The target is the nucleoside-triphosphatase THEP1 from Methanothermobacter thermautotrophicus.

Target sequence: MKILITGRPGSGKSTMVGRLRDYLEGMGFSVGGIITPEVRVGGSRWGFEVVDIASGRRGLLASVETEGPRIGRYGVNVGVMDELAVPAIRRAMLEDDCIIIDEIGPMELKSREFRRTVDEVLSSDVLLIAAVHRKTLQSIKKREDIRVFVVDPEKRDRVYLRIIDLLGDYHGMR

Starting nanobody, numbered sequentially along the chain: QVQLVESGGALVQPGGSLRLSCAASGFTFSLSDMRWYRQAPGKEREWVAGILGGSGYTKYEDSVKGRFTISRDDARNTVYLQMNSLKPEDTAVYYCAKRKFGSFRPKGFYWGQGTQVTVSS

All structures and changes in binding described here are computer predictions, and none has been measured in the lab.

## Round 1: An edit in each loop

The starting nanobody has no reliably predicted position on the target, so its contacts are unknown. What's the verdict on changing its Leu31 to Lys, Gly54 to Leu and Phe104 to Leu?

Very favourable: predicted binding improves greatly, and this becomes the current lead. Leu54 rests on the target's Glu120, while Leu104 lies against target Glu95 and Asp96 and hydrogen-bonds through its backbone to Asp97. Lys31 sits near the target's Arg143, despite their shared positive charge. The leucines may supply a better-fitting surface, but no single edit can take the credit.

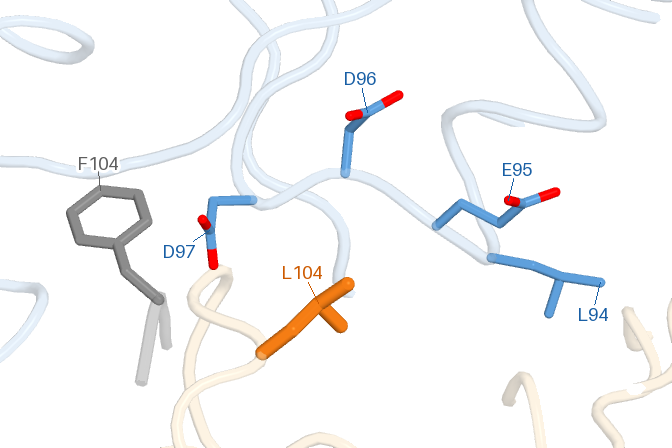
Phe104 to Leu, with the old binder laid onto the new pose, the old side chain gray, the new one orange, and target Leu94, Glu95, Asp96 and Asp97 blue. Dashes in these pictures mark polar contacts in a single prediction; a bond that most other predictions lack is treated as absent in the text.

## Round 2: Positions 53, 57 and 103

The binder's Gly53 grazes target Glu120, Tyr57 covers target Arg90, Arg91 and Leu94, and Ser103 brushes target Phe29, Asp97 and His171. How do Gly53 to Pro, Tyr57 to Trp and Ser103 to Val affect complex formation?

It is predicted to be strongly disfavoured, so the current lead stays. Trp57 keeps the same partners and Val103 reaches target Met173. Elsewhere, the binder gains hydrogen bonds to target Asp125, but its Lys98 loses a salt bridge there and its Arg35 loses a hydrogen bond to target Met93. Those losses may outweigh the gains.

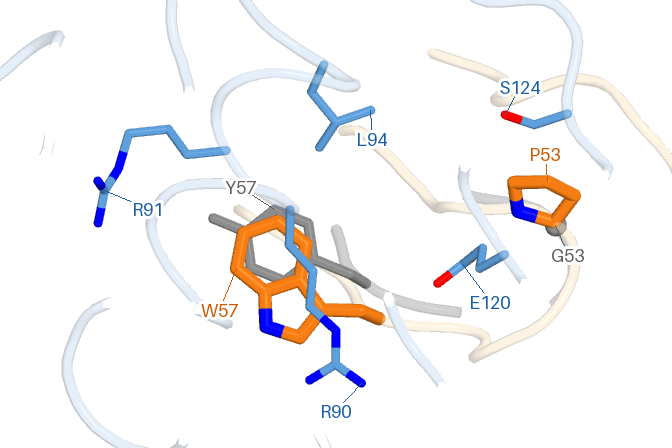
Tyr57 to Trp and Gly53 to Pro, with target Arg90, Arg91, Leu94, Glu120 and Ser124.

## Round 3: Positions 33, 53 and 107

The binder's Asp33 sits near the similarly charged target Asp125, Gly53 skims target Glu120, and Lys107 hydrogen-bonds to the backbone of target Gly172. Do Asp33 to Pro, Gly53 to Pro and Lys107 to Gly impair binding?

No, predicted binding improves slightly, and all three edits are kept. The binder shifts, with Pro33 against target Val126 and the Gly107 backbone bonded to target Asp97, while Pro53 makes only glancing contact. Binder Lys31 also gains a backbone hydrogen bond with target Asp125. Removing repulsion between the aspartates plausibly helps, though that edit is not tested alone.

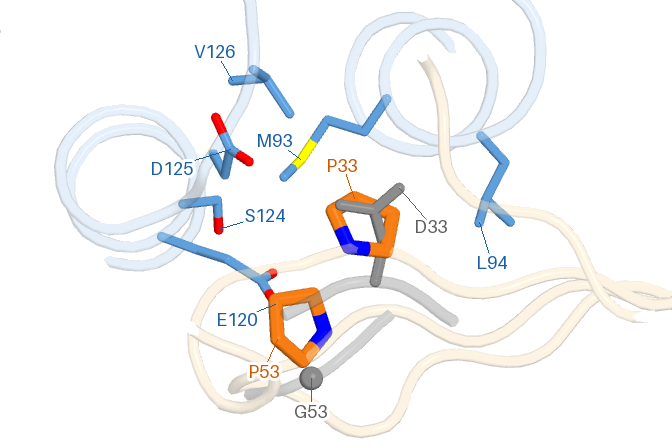
Asp33 to Pro and Gly53 to Pro, with target Glu120, Ser124, Asp125 and Val126.

## Round 4: Positions 57 and 105

The binder's Tyr57 now lies on target Arg90 and Leu94, and its Arg105 has no lasting contact. Is a variant with Tyr57 to Trp and Arg105 to Ile worse at binding than the current lead?

No, it's predicted to be slightly better, and it takes over. Trp57 adds target Arg91 to its neighbours, while Ile105 finds no steady partner. The broader ring probably covers more of the leucine and the arginines' hydrocarbon stems, although an indirect effect of Ile105 is possible.

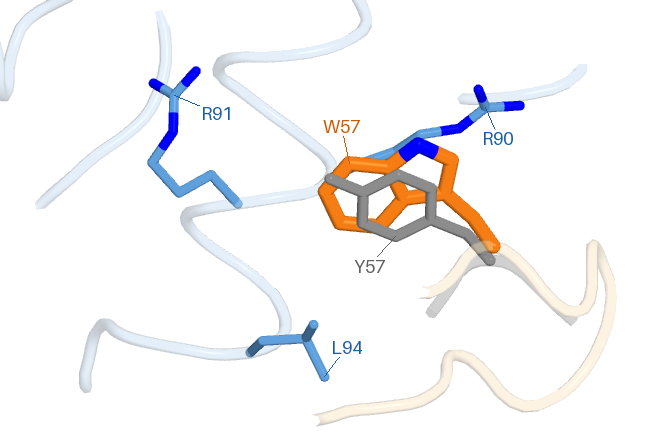
Tyr57 to Trp, with target Arg90, Arg91 and Leu94.

## Round 5: Positions 33 and 57

The binder's Pro33 touches target Val126, and Trp57 spans target Arg90, Arg91 and Leu94. Do Pro33 to Tyr and Trp57 to Glu make a weaker or stronger partner?

Far weaker, the prediction suggests, and both edits are dropped. The binder can no longer be placed with confidence, so there are no contacts to interpret. Glutamate might seem a match for two arginines, but it gives up the ring's broad surface, and tyrosine may be too bulky at 33.

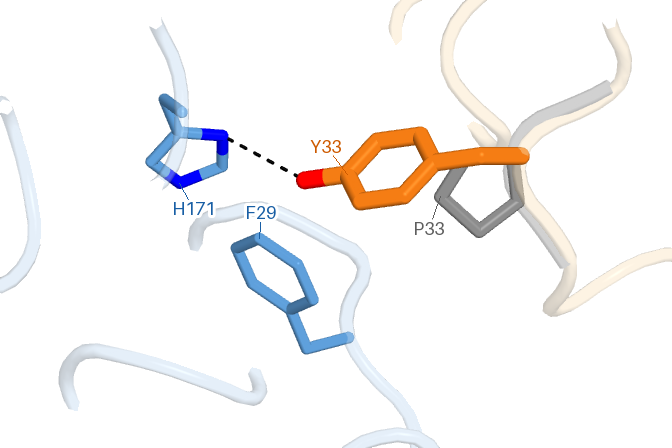
Pro33 to Tyr, with the old binder laid onto the new pose beside target Phe29 and His171.

## Round 6: Two tyrosines

Binder Lys59 touches target Arg91 and forms a salt bridge with Glu95. Binder Arg99 bonds to the backbone of target Asp96 and forms a salt bridge with Asp97. Are Lys59 to Tyr and Arg99 to Tyr affinity-enhancing, affinity-reducing or neutral?

Strongly affinity-reducing in the model, so neither is kept. Tyr59 lies on target Arg91 and Glu95, and Tyr99 on target Glu95 and Asp96, but both salt bridges are gone. This acidic stretch seems to prefer positive charge to aromatic contact.

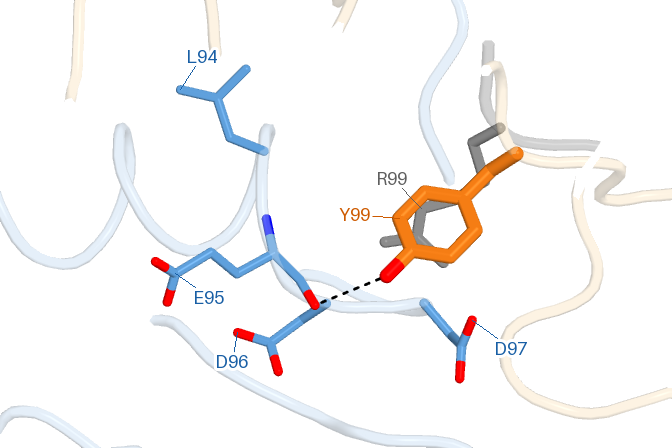
Arg99 to Tyr, with target Leu94, Glu95, Asp96 and Asp97.

## Round 7: Positions 52 and 102

The binder's Leu52 nestles among target Arg90, Met93, Leu94 and Glu120, while Gly102 only just reaches target His171. What's the verdict on Leu52 to Val and Gly102 to Gln?

Neutral. Predicted binding is about the same, and the current lead stays. The shorter Val52 keeps only target Met93 and Leu94, and binder Leu54 and Ser55 lose their backbone bonds to target Glu120. New contacts may compensate, including a bond from the Gln102 backbone to target His171.

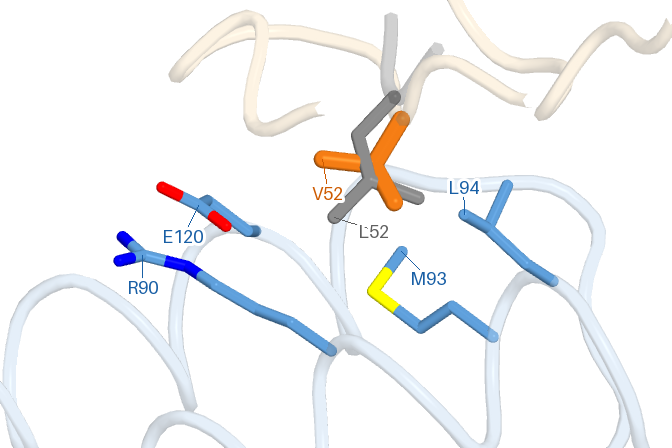
Leu52 to Val, with target Arg90, Met93, Leu94 and Glu120.

## Round 8: Positions 101 and 103

In the binder's third loop, CDR3, Phe101 leans on target Leu127 and Tyr170, and Ser103 grazes target His171. What do Phe101 to Thr and Ser103 to Val do to complex formation?

It is predicted to be favoured, and this variant becomes the current lead. Thr101 lies against target Asp125, Val103 still only skims His171, and binder Leu104 gains contact with target Phe29. The loop may settle better without the large ring, but the two edits cannot be separated.

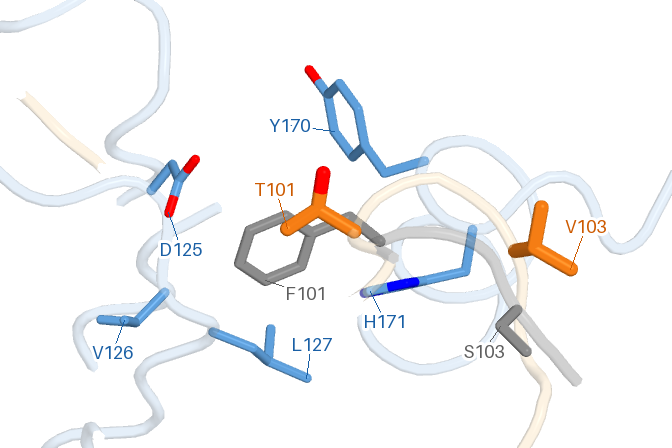
Phe101 to Thr and Ser103 to Val, with target Asp125, Leu127, Tyr170 and His171.

## Round 9: Positions 54, 99 and 101

Binder Leu54 holds target Glu120 through packing and a backbone bond, Arg99 engages target Glu95 through Asp97, and Thr101 touches target Asp125. Do Leu54 to Asn, Arg99 to Tyr and Thr101 to Ser impair binding?

Yes, predicted binding is badly impaired, and the edits are discarded. Asn54 bonds to target Ser123 instead, Tyr99 trades the salt bridge with target Asp97 for a hydrogen bond, and Ser101 has no stable partner. Tyrosine at 99 again accompanies a large drop, suggesting the charge matters, though a looser hold on Glu120 could contribute.

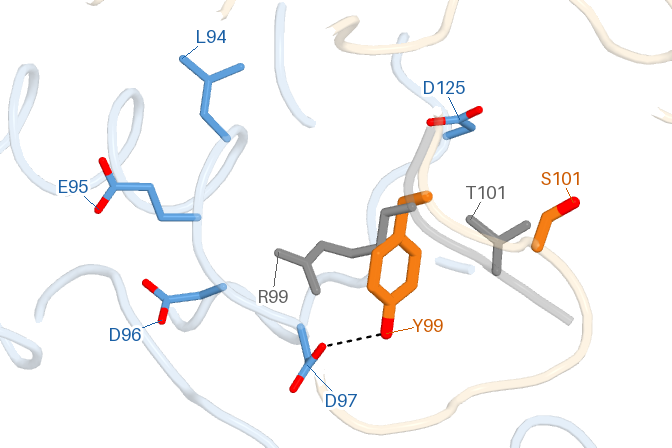
Arg99 to Tyr and Thr101 to Ser, with target Glu95, Asp96, Asp97 and Asp125.

## Round 10: Positions 33, 52 and 106

Binder Pro33 meets target Val126, Leu52 sits among target Arg90, Met93, Leu94 and Glu120, and Pro106 rests on target Gly28 and Phe29. Is a variant with Pro33 to Arg, Leu52 to Ala and Pro106 to Lys worse than the current lead?

Yes, it is predicted to bind far worse and is set aside. No dependable binding position emerges, so contacts cannot explain the drop. Shrinking one nonpolar side chain while making two others long and charged may spoil the fit.

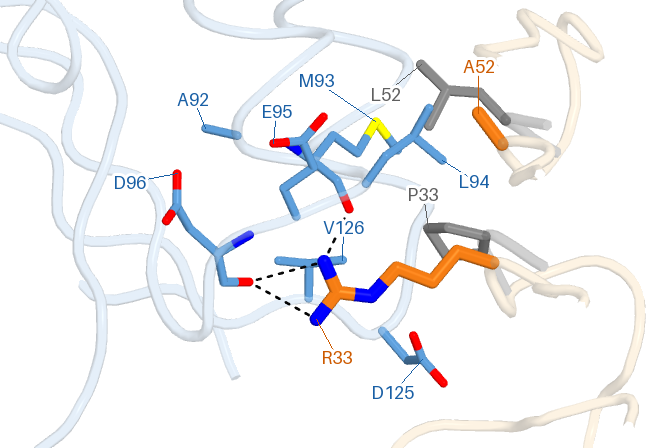
Pro33 to Arg and Leu52 to Ala, with target Met93, Leu94, Asp125 and Val126.

## Round 11: Positions 31, 52 and 101

Binder Lys31 touches target Ser124 and pairs backbones with Asp125, close to Arg143. Leu52 reaches from target Leu94 to Glu120, and Thr101 rests on target Asp125. Do Lys31 to Ile, Leu52 to Val and Thr101 to Pro give a weaker or stronger partner?

Much weaker, by the prediction, so the current lead stands. Ile31 keeps the backbone bond, Val52 loses target Arg90 and Glu120, and Pro101 moves to target Tyr170. Binder Arg99 also loses its bond to target Glu95. Valine was tolerated in round 7, so the other edits, or the combination, may be responsible.

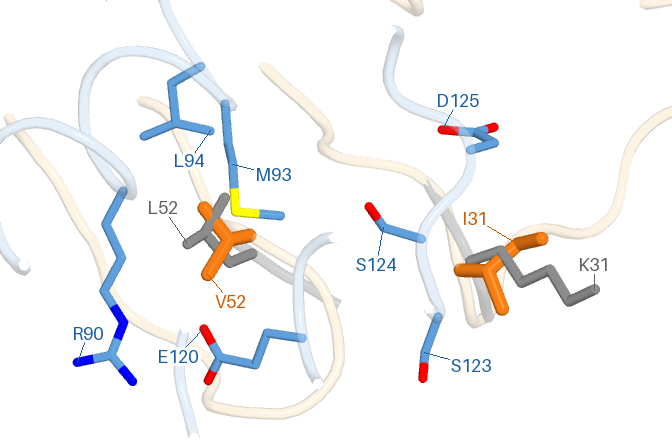
Leu52 to Val and Lys31 to Ile, with target Arg90, Met93, Leu94, Glu120, Ser124 and Asp125.

## Round 12: Positions 104 and 106

Binder Leu104 contacts target Phe29 and His171, and Pro106 lies over target Gly28 and Phe29. Do Leu104 to Ser and Pro106 to Ala enhance affinity, reduce it or leave it alone?

Computed affinity is about unchanged, and the edits are not adopted. Ser104 pairs backbones with target His171, and Ala106 keeps proline's partners. Binder Val103 adds a backbone bond with target Tyr170, so hydrogen bonding may offset the lost packing.

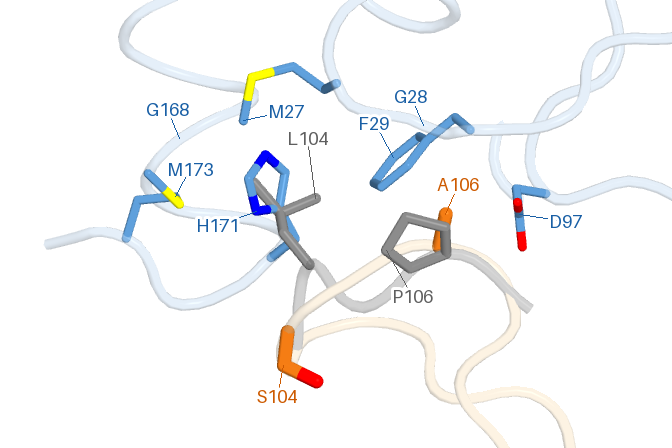
Leu104 to Ser and Pro106 to Ala, with target Gly28, Phe29 and His171.

## Round 13: Positions 31, 33 and 54

Binder Lys31 and Pro33 line the target loop from Ser124 to Val126, while Leu54 holds target Glu120. What's the verdict on Lys31 to His, Pro33 to Leu and Leu54 to Lys?

Unfavourable, with much weaker predicted binding, and none is carried forward. His31 and Lys54 preserve the main contacts, but Leu33 moves onto target Met93 and Leu94. Binder Arg35 loses its bond to Met93, Leu52 loses Leu94, and Ser32 loses its bond to target Asp125. A larger residue at 33 may displace its neighbours.

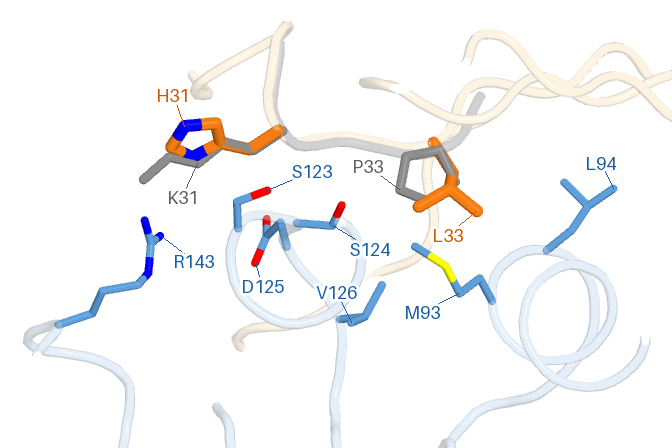
Lys31 to His and Pro33 to Leu, with target Met93, Leu94, Ser124, Asp125 and Val126.

## Round 14: Positions 35 and 103

Binder Arg35 hydrogen-bonds to the backbones of target Met93 and Leu94, and Val103 brushes target His171. How does complex formation respond to Arg35 to Trp and Val103 to Gln?

It is predicted to be disfavoured, and the current lead remains. Gln103 gains a backbone bond to target His171, but Trp35 holds only target Leu94, and binder Arg99 loses its bonds to target Glu95 and Asp96. Arginine can donate hydrogen bonds to neighbouring backbone oxygens at once, which tryptophan probably cannot match.

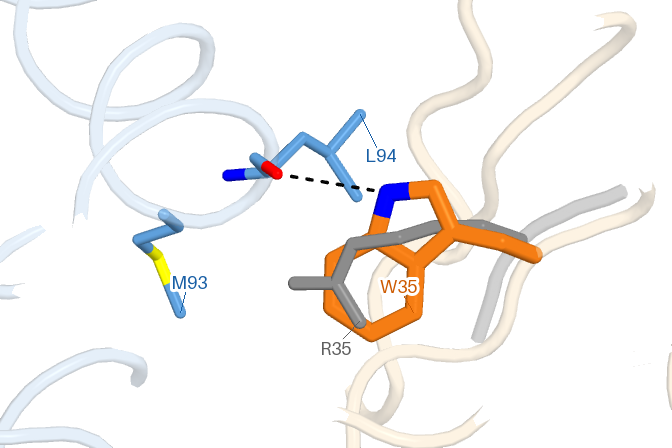
Arg35 to Trp, with target Met93 and Leu94.

## Round 15: Positions 31, 52 and 57

Binder Lys31 lies by target Ser124 and Asp125, while Leu52 and Trp57 share the target helix around Arg90 and Leu94. Do Lys31 to Thr, Leu52 to Asn and Trp57 to Phe impair binding?

Yes, modelled binding falls sharply, and the edits are dropped. Thr31 keeps its backbone bond but loses target Ser124, and Phe57 retains tryptophan's partners. Asn52 bonds to the backbone of target Arg90 but no longer reaches Glu120, which also loses its bonds to the backbones of binder Leu54 and Ser55. A polar residue may suit this largely nonpolar spot poorly, though any of the edits could contribute.

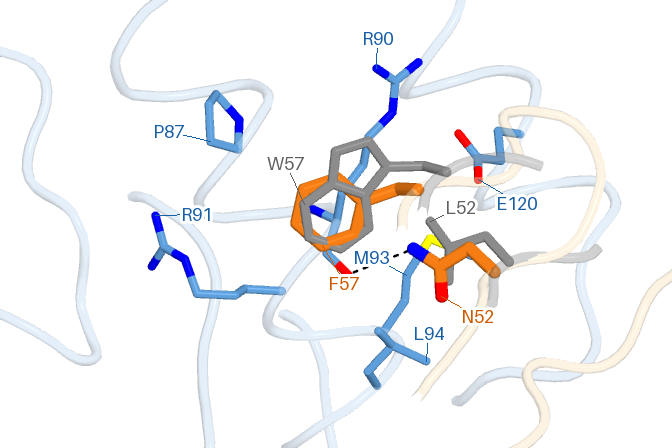
Leu52 to Asn and Trp57 to Phe, with target Arg90, Arg91, Met93, Leu94 and Glu120.

## What this target wants

The best design is the one from round 8, which also carries the edits of rounds 1, 3 and 4. It is predicted to bind far better than the starting nanobody, with a confidently modelled interface.

Final sequence: QVQLVESGGALVQPGGSLRLSCAASGFTFSKSPMRWYRQAPGKEREWVAGILPLSGWTKYEDSVKGRFTISRDDARNTVYLQMNSLKPEDTAVYYCAKRKTGVLIPGGFYWGQGTQVTVSS

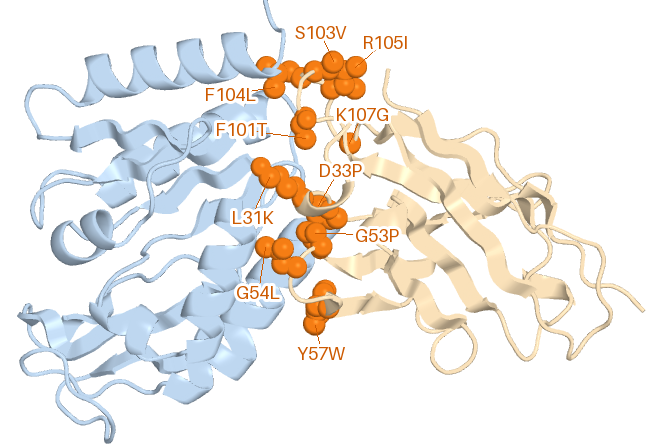
The whole final complex, with the target pale blue, the binder pale orange and side chains that differ from the start as orange spheres.

The predictions favour a binder that covers the target helix from Arg90 to Leu94 with nonpolar side chains, leucine at 52 and tryptophan at 57, while Arg35 bonds to that helix's backbone. Around this patch they favour positive charges, with binder Lys59, Lys98 and Arg99 pairing with target Glu95, Asp125 and Asp97 respectively. Binder Leu54 and Ser55 hold target Glu120, and residues 31 and 32 hydrogen-bond to target Asp125. Compact, uncharged residues, proline at 33 and threonine at 101, appear to suit that same target loop. Binder positions 104 and 106 are more forgiving and accept smaller side chains.

Because the edits came in groups, the warnings are inferences. The predictions argue against bulky or charged residues at 33, a tiny or polar residue at 52, an acid at 57, and aromatic rings in place of the positive side chains at 35, 59 and 99.